# Swapping side chains on a nanobody against a sugar fermentation stimulation protein homolog

The target was the sugar fermentation stimulation protein homolog from *Desulfitobacterium hafniense*.

Target sequence: MKYTNIREGQFLSRPNRFIAKVEIDGKEEICHVKNTGRCRELLIPGVTVFLQEADFEHRKTKYDLIGVRKGNRLINMDSQVPNKVFCEWLEKGYFQELQHIKQEQTFRNSRFDFYLEAGQRKIFVEVKGVTLEEEGVALFPDAPTERGVKHLRELSQAVAAGYEAYVVFIIQMKDIHYFTPNIKTHQAFGDALIQADKQGVKILALDCEVTEDSIEAGDFVTVKLVEG

Starting nanobody, numbered sequentially along the chain: EVQLLESGGGEVQPGGSLRLSCAASGFTLSDASMSWYRQAPGKQREWVSVIYTGGTIRYAESVKGRFTISRDNAKNTLYLQMSSLRAEDTAVYYCTSLREIDPDGSEFIRYWGQGTLVTVKP

Predicted complex (target, then binder):
Amino acid sequence: MKYTNIREGQFLSRPNRFIAKVEIDGKEEICHVKNTGRCRELLIPGVTVFLQEADFEHRKTKYDLIGVRKGNRLINMDSQVPNKVFCEWLEKGYFQELQHIKQEQTFRNSRFDFYLEAGQRKIFVEVKGVTLEEEGVALFPDAPTERGVKHLRELSQAVAAGYEAYVVFIIQMKDIHYFTPNIKTHQAFGDALIQADKQGVKILALDCEVTEDSIEAGDFVTVKLVEG
Amino acid sequence: EVQLLESGGGEVQPGGSLRLSCAASGFTLSDASMSWYRQAPGKQREWVSVIYTGGTIRYAESVKGRFTISRDNAKNTLYLQMSSLRAEDTAVYYCTSLREIDPDGSEFIRYWGQGTLVTVKP
């Protein structure tokens, strides 16, 4: 996936979760943040950020903040892009005989990001973007997520009903040693992930090749489950 | 109504070259993600290369630097230029499209061609 009209800036402040103040070409600009997560470890005053300039003349905010440099690491922080990355990755043939893709597909009381038909296999997929990293370890979630716990339980119900079910972590950066649930922030998510694994839900983690104007799925990353 | 017709397969010596073509009908080729797959005898079908709707190109590691995917939107035709061919490239090559079928952009169907045989002989 490639962004158009990328500008570089320096992060100044984040007055709320929707707005960042960024210096671009010596001028302070008001930018939309395409990630509602806290991102406290990423958005520190003075860090280099990357912004997509809006093409539409009537946009109230001229820029969308989509990327940030954390030391030597470039991190995509667009919360909407993991589904596009996954969809592009599907074209590389991981699922043999993939014939049909439906997005935002309902199963009982849940809406999953994808429903796939691959040969005779019927597969539900939930995609989670990961922007939190500590010393080369990717962590999810960055804040408590009851919705995430609910999705894992519903994926397990899909397995019990005769479907295949996957949760896929799209790690929006490169050079990750392994992925593990962030039990310090949300123990219940870690417990739900262990239960989903035991109940037949498949867990995948993929890192990404990230540039200032692009993101693409890279390599599989080892998933380490943590018992509490 | 969607049809994908491959051509250009045949026998070639190691180190030789072939150009595969895939004529698309029933849709505009640039509106779909277009890929080449191949299936060697006794093996599963494997991905070779893709050109996405936005023009981004990717290759499997086994063919990178030897194969080039391209498209001609005026002829509604996908190409695969193969060079430095090896015995392990012997396979039936398939053209495929992943095409959006609904106005909301939430549903996609994959279409396959019939395949064209490439044989690399010693």

Every structure and binding effect described here was predicted by computation, not measured.

## Trial 1: R58H and E107A

With R58H and E107A, the nanobody ranked far worse than the start, which remained the working design. Histidine traded arginine's salt bridge with target E216 for a hydrogen bond and a contact with target K92. Binder E107 had hydrogen-bonded to target H100 and rested against H100 and K102, which alanine only grazed. Binder Y37 also lost its hold on the target backbone. Neither swap could be blamed alone.

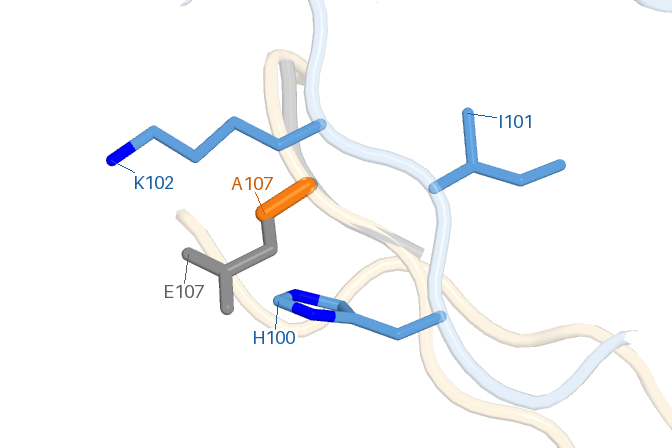
E107A beside target H100, I101 and K102, with the old side chain gray, the new one orange and target residues blue. Only one of the repeated predictions is pictured each time, with dashes for its possible hydrogen bonds; the description keeps to bonds found in a majority of the models.

## Trial 2: R99K, F108L and I109Y

R99K, F108L and I109Y together improved the modelled interface and entered the working design. Binder position 99 had no steady target contact before or after. Leucine at 108 kept phenylalanine's backbone pairing and packing with target I101. Tyrosine at 109 still lay against target H100, and added packing and a hydrogen bond with target Q99. That extra reach may have helped, though it was not tested separately.

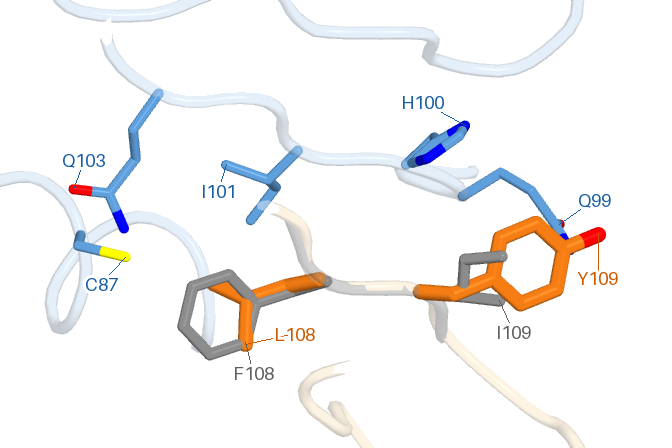
F108L and I109Y with target Q99, H100 and I101.

## Trial 3: Y52N, T56V and R110Y

The variant carrying Y52N, T56V and R110Y ranked worse and was dropped. Binder Y52 had packed against target E88 and E91 and hydrogen-bonded to the E88 backbone, whereas the shorter asparagine hardly reached E88. Valine at 56 merely brushed target K2. Tyrosine at 110 preserved the backbone pairing with target Q99, but lost arginine's salt bridge to target E91 and its hydrogen bond to the target L98 backbone.

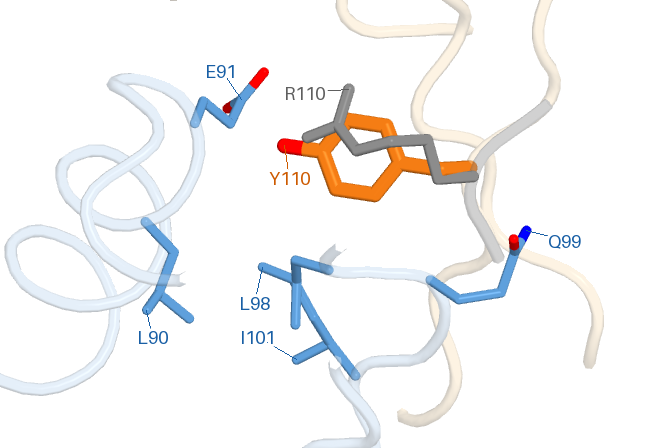
R110Y with target E91, L98 and Q99.

## Trial 4: E107D and R110K

After E107D and R110K, the modelled interface deteriorated, so neither was kept. Aspartate still touched target K102 but lost target H100. Lysine lay along target L98 and Q99 without arginine's bonds to E91 and the L98 backbone. Since both swaps conserved charge, side-chain length or shape probably mattered at one position or both.

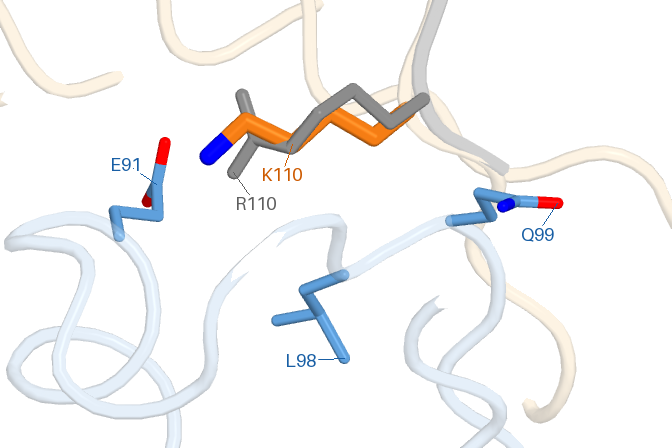
R110K with target E91, L98 and Q99.

## Trial 5: S106L and Y109Q

S106L and Y109Q gave a variant that ranked better and became the working design. Serine at 106 had met target Q103 only backbone to backbone. Leucine kept that bond and added packing against target Q103 and E104, polar residues whose carbon stems can support a greasy neighbour. Glutamine at 109 gave up tyrosine's packing but hydrogen-bonded to the target Q99 backbone. Binder W112 gained a hydrogen bond to that residue, while binder R110 lost one.

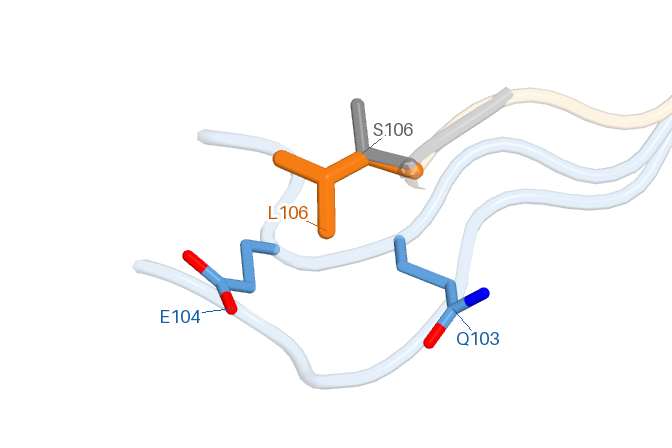
S106L with target Q103 and E104.

## Trial 6: L106N

On its own, L106N ranked worse, and leucine stayed. Asparagine retained the backbone bond to target Q103 but lost the packing on Q103 and E104. Elsewhere, binder E107 gained a salt bridge with target K102, while binder Y37 and R45 lost hydrogen bonds. Asparagine is about the size of leucine, so this isolated swap suggested a preference for nonpolar surface at 106.

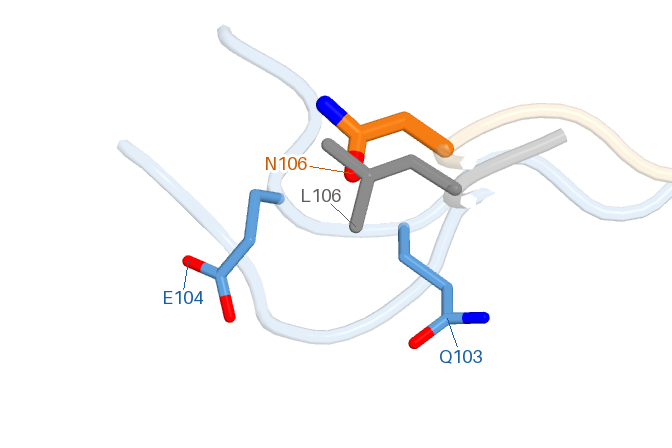
L106N with target Q103 and E104.

## Trial 7: L108Y and R110S

Pairing L108Y with R110S made the modelled interface deteriorate sharply, and both were discarded. Binder L108 had rested on target I101, and binder R110 had bonded to target L98 and Q99. The variant could not be placed reliably, leaving no new contacts to interpret. Losing arginine's reach was one plausible cause, and adding a hydroxyl beside a nonpolar residue was another.

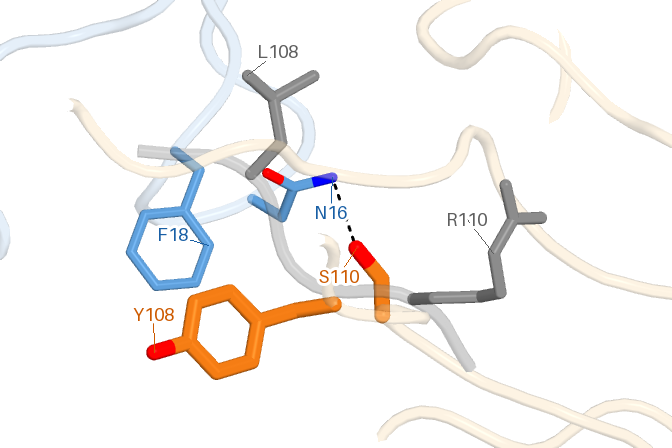
R110S and L108Y near target N16 and F18, with the old binder laid onto the new pose.

## Trial 8: Y52E, L106Q and R110N

Y52E, L106Q and R110N ranked far worse, leaving the working design unchanged. The swaps replaced side chains that had packed on target E88, Q103 and Q99, respectively, and no trustworthy arrangement emerged. In the old orientation, glutamate at 52 would have faced the target's acidic E88 and E91, so repulsion may have contributed.

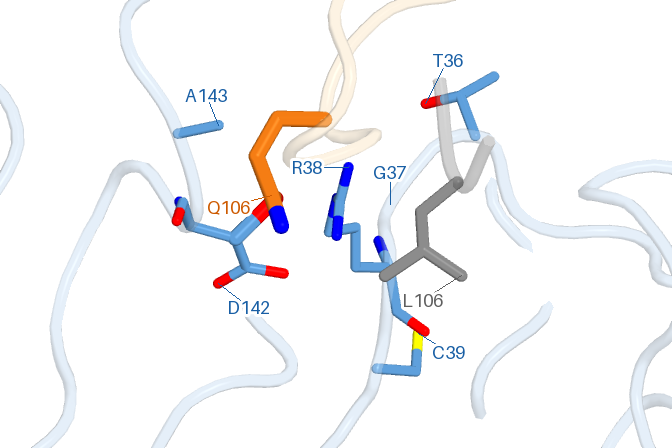
L106Q near target T36, R38 and D142, with the old binder overlaid on the new pose.

## Trial 9: V50K, E107Y and Q109S

The combination of V50K, E107Y and Q109S also ranked far worse and was set aside. Previously, binder V50 had grazed target E91, binder E107 had leaned on target K102, and binder Q109 had bonded to the target Q99 backbone. Lysine near a glutamate might look attractive, but the variant's placement was too uncertain for contacts to explain the result.

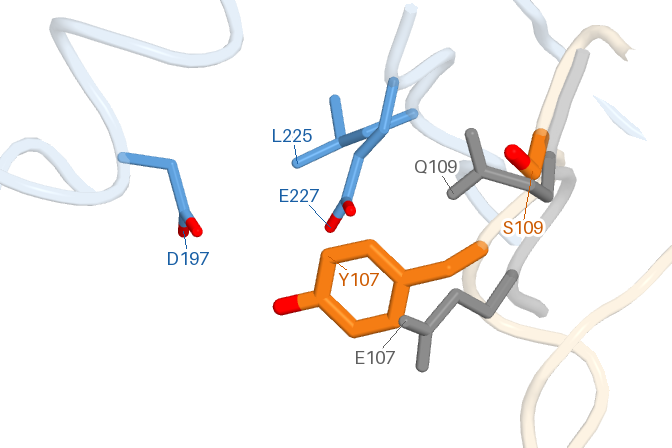
E107Y and Q109S near target D197, L225 and E227, with the old binder superimposed on the new pose.

## Trial 10: D31E, R58Q and L108F

D31E, R58Q and L108F left the ranking about level and were not adopted. Binder position 31 still had no steady contact. Glutamine at 58 replaced the salt bridge to target E216 with a hydrogen bond, and phenylalanine at 108 kept the backbone bond to target I101 without leucine's packing. The salt bridge looked dispensable, although opposing effects could have cancelled.

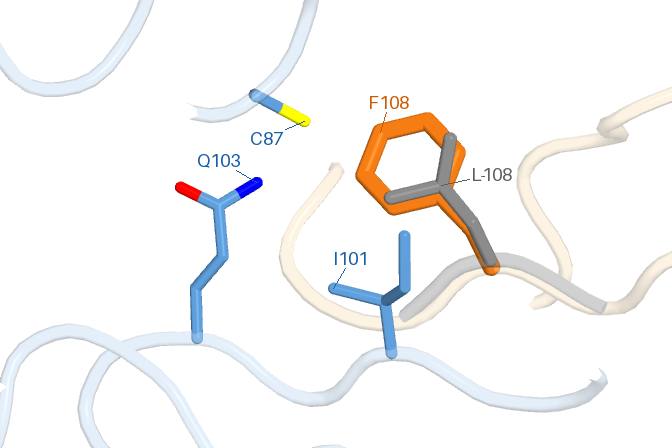
L108F with target C87, I101 and Q103.

## Trial 11: R58S

R58S alone improved the modelled interface and joined the working design. Arginine had packed against target E216 and formed a salt bridge with it, whereas serine hydrogen-bonded to both target K92 and E216. A small, neutral hydroxyl may have suited this spot between opposite charges because it could engage both without repelling the lysine.

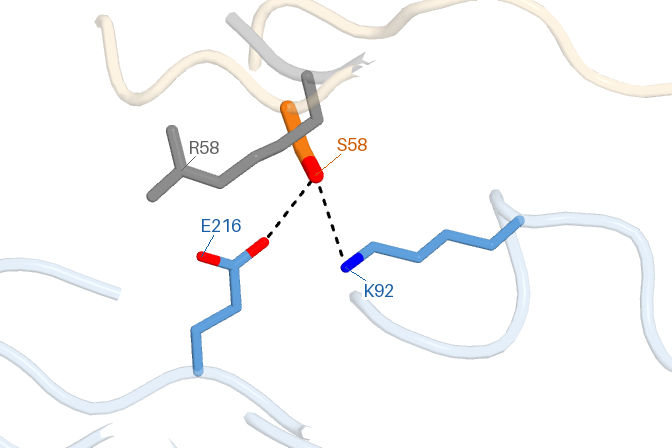
R58S with target K92 and E216.

## Trial 12: S58E, L106H and R110N

With S58E, L106H and R110N, the design ranked far worse, and the swaps were rejected. They removed the serine that linked target K92 and E216, the leucine on target Q103 and the arginine paired with target E91. The prediction settled on no dependable binding position, so the loss could not be divided among them.

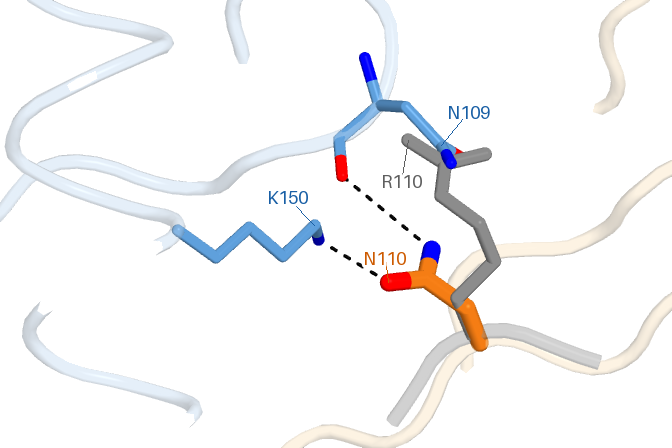
R110N near target N109 and K150, with the old binder laid over the new pose.

## Trial 13: Y52K and L108H

Under Y52K and L108H, the modelled interface deteriorated greatly, and the working design stood. Lysine still hydrogen-bonded to the target E88 backbone, and histidine still paired with the target I101 backbone, but neither packed on its partner as before. Contacts from binder Y37, Q44 and R45 also shifted or disappeared. Hydrogen bonds alone were apparently not enough at one or both sites.

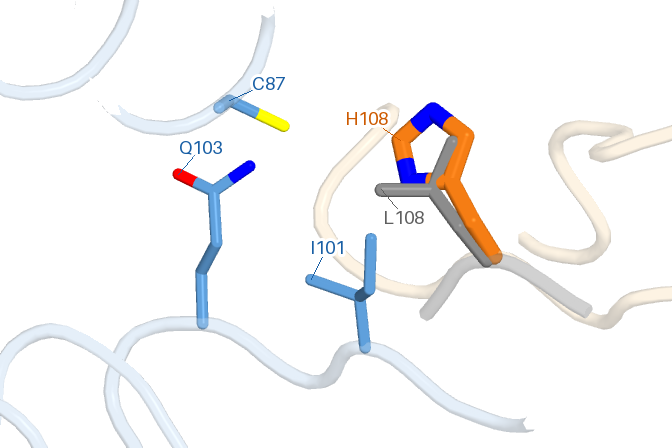
L108H with target C87, I101 and Q103.

## Trial 14: S35H, L106N and L108A

S35H, L106N and L108A ranked far worse and were not carried forward. Binder S35 had hydrogen-bonded to target E91, and the leucines had packed on target Q103 and I101. The new placement was unreliable. L106N had already hurt by itself, and crowding at 35 or lost packing at 108 may have added to the damage.

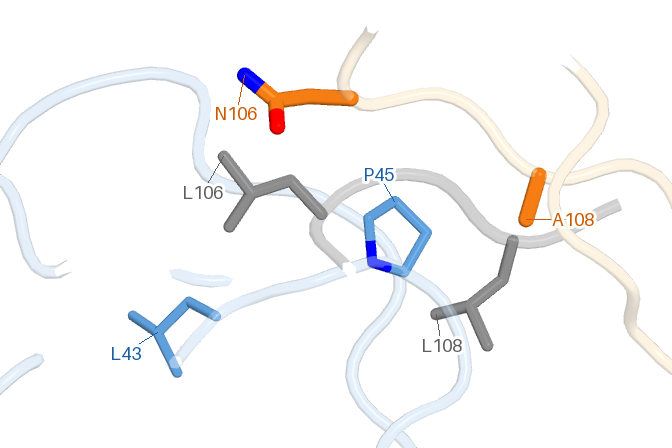
L106N and L108A near target L43 and P45, with the old binder overlaid on the new pose.

## What this target wants from a binder

The best design came from trial 11 and ranked far better than the start, with a confidently predicted interface. It differed from the start by R58S, R99K, S106L, F108L and I109Q.

Final sequence: EVQLLESGGGEVQPGGSLRLSCAASGFTLSDASMSWYRQAPGKQREWVSVIYTGGTISYAESVKGRFTISRDNAKNTLYLQMSSLRAEDTAVYYCTSLKEIDPDGLELQRYWGQGTLVTVKP

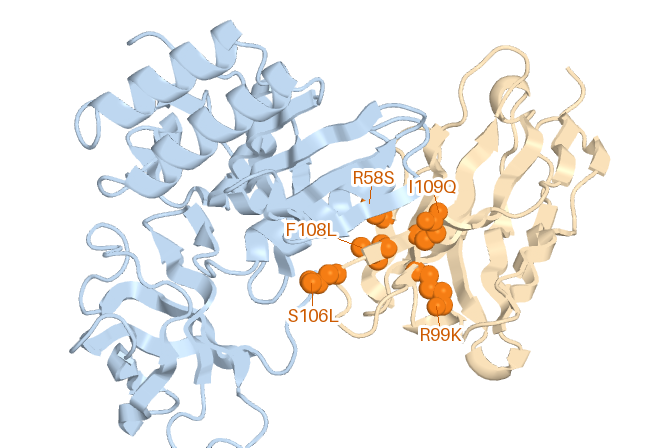
The whole final complex, with the target pale blue, the binder pale orange and side chains that differ from the start as orange spheres.

The predictions favored a CDR3 loop running along the target strand from Q99 to Q103, paired backbone to backbone through binder positions 106, 108 and 110. Leucine was preferred at 106, with direct support from a single swap. Position 108 seemed to suit a sizeable nonpolar residue, leucine or perhaps phenylalanine. Arginine at 110 reached target E91 and the L98 backbone, and every variant replacing it ranked lower, though always alongside other swaps. The same caveat applied to glutamate at 107, beside target K102. Position 109 was more permissive, with tyrosine and glutamine both appearing in improved designs.

Against the target helix, the favored design set Y52 on target E88, S35, Y37 and V50 around target E91, and W47 on target K92. Binder Q44 and R45 met the neighbouring target loop at Q96 and E97. At binder position 58, a small hydrogen-bonding serine outranked a salt-bridging arginine.

The predictions argued against asparagine at binder position 106 and, less directly, against charge at 52, polar or tiny residues at 108, and shorter substitutes at 107 and 110, even ones of the same charge.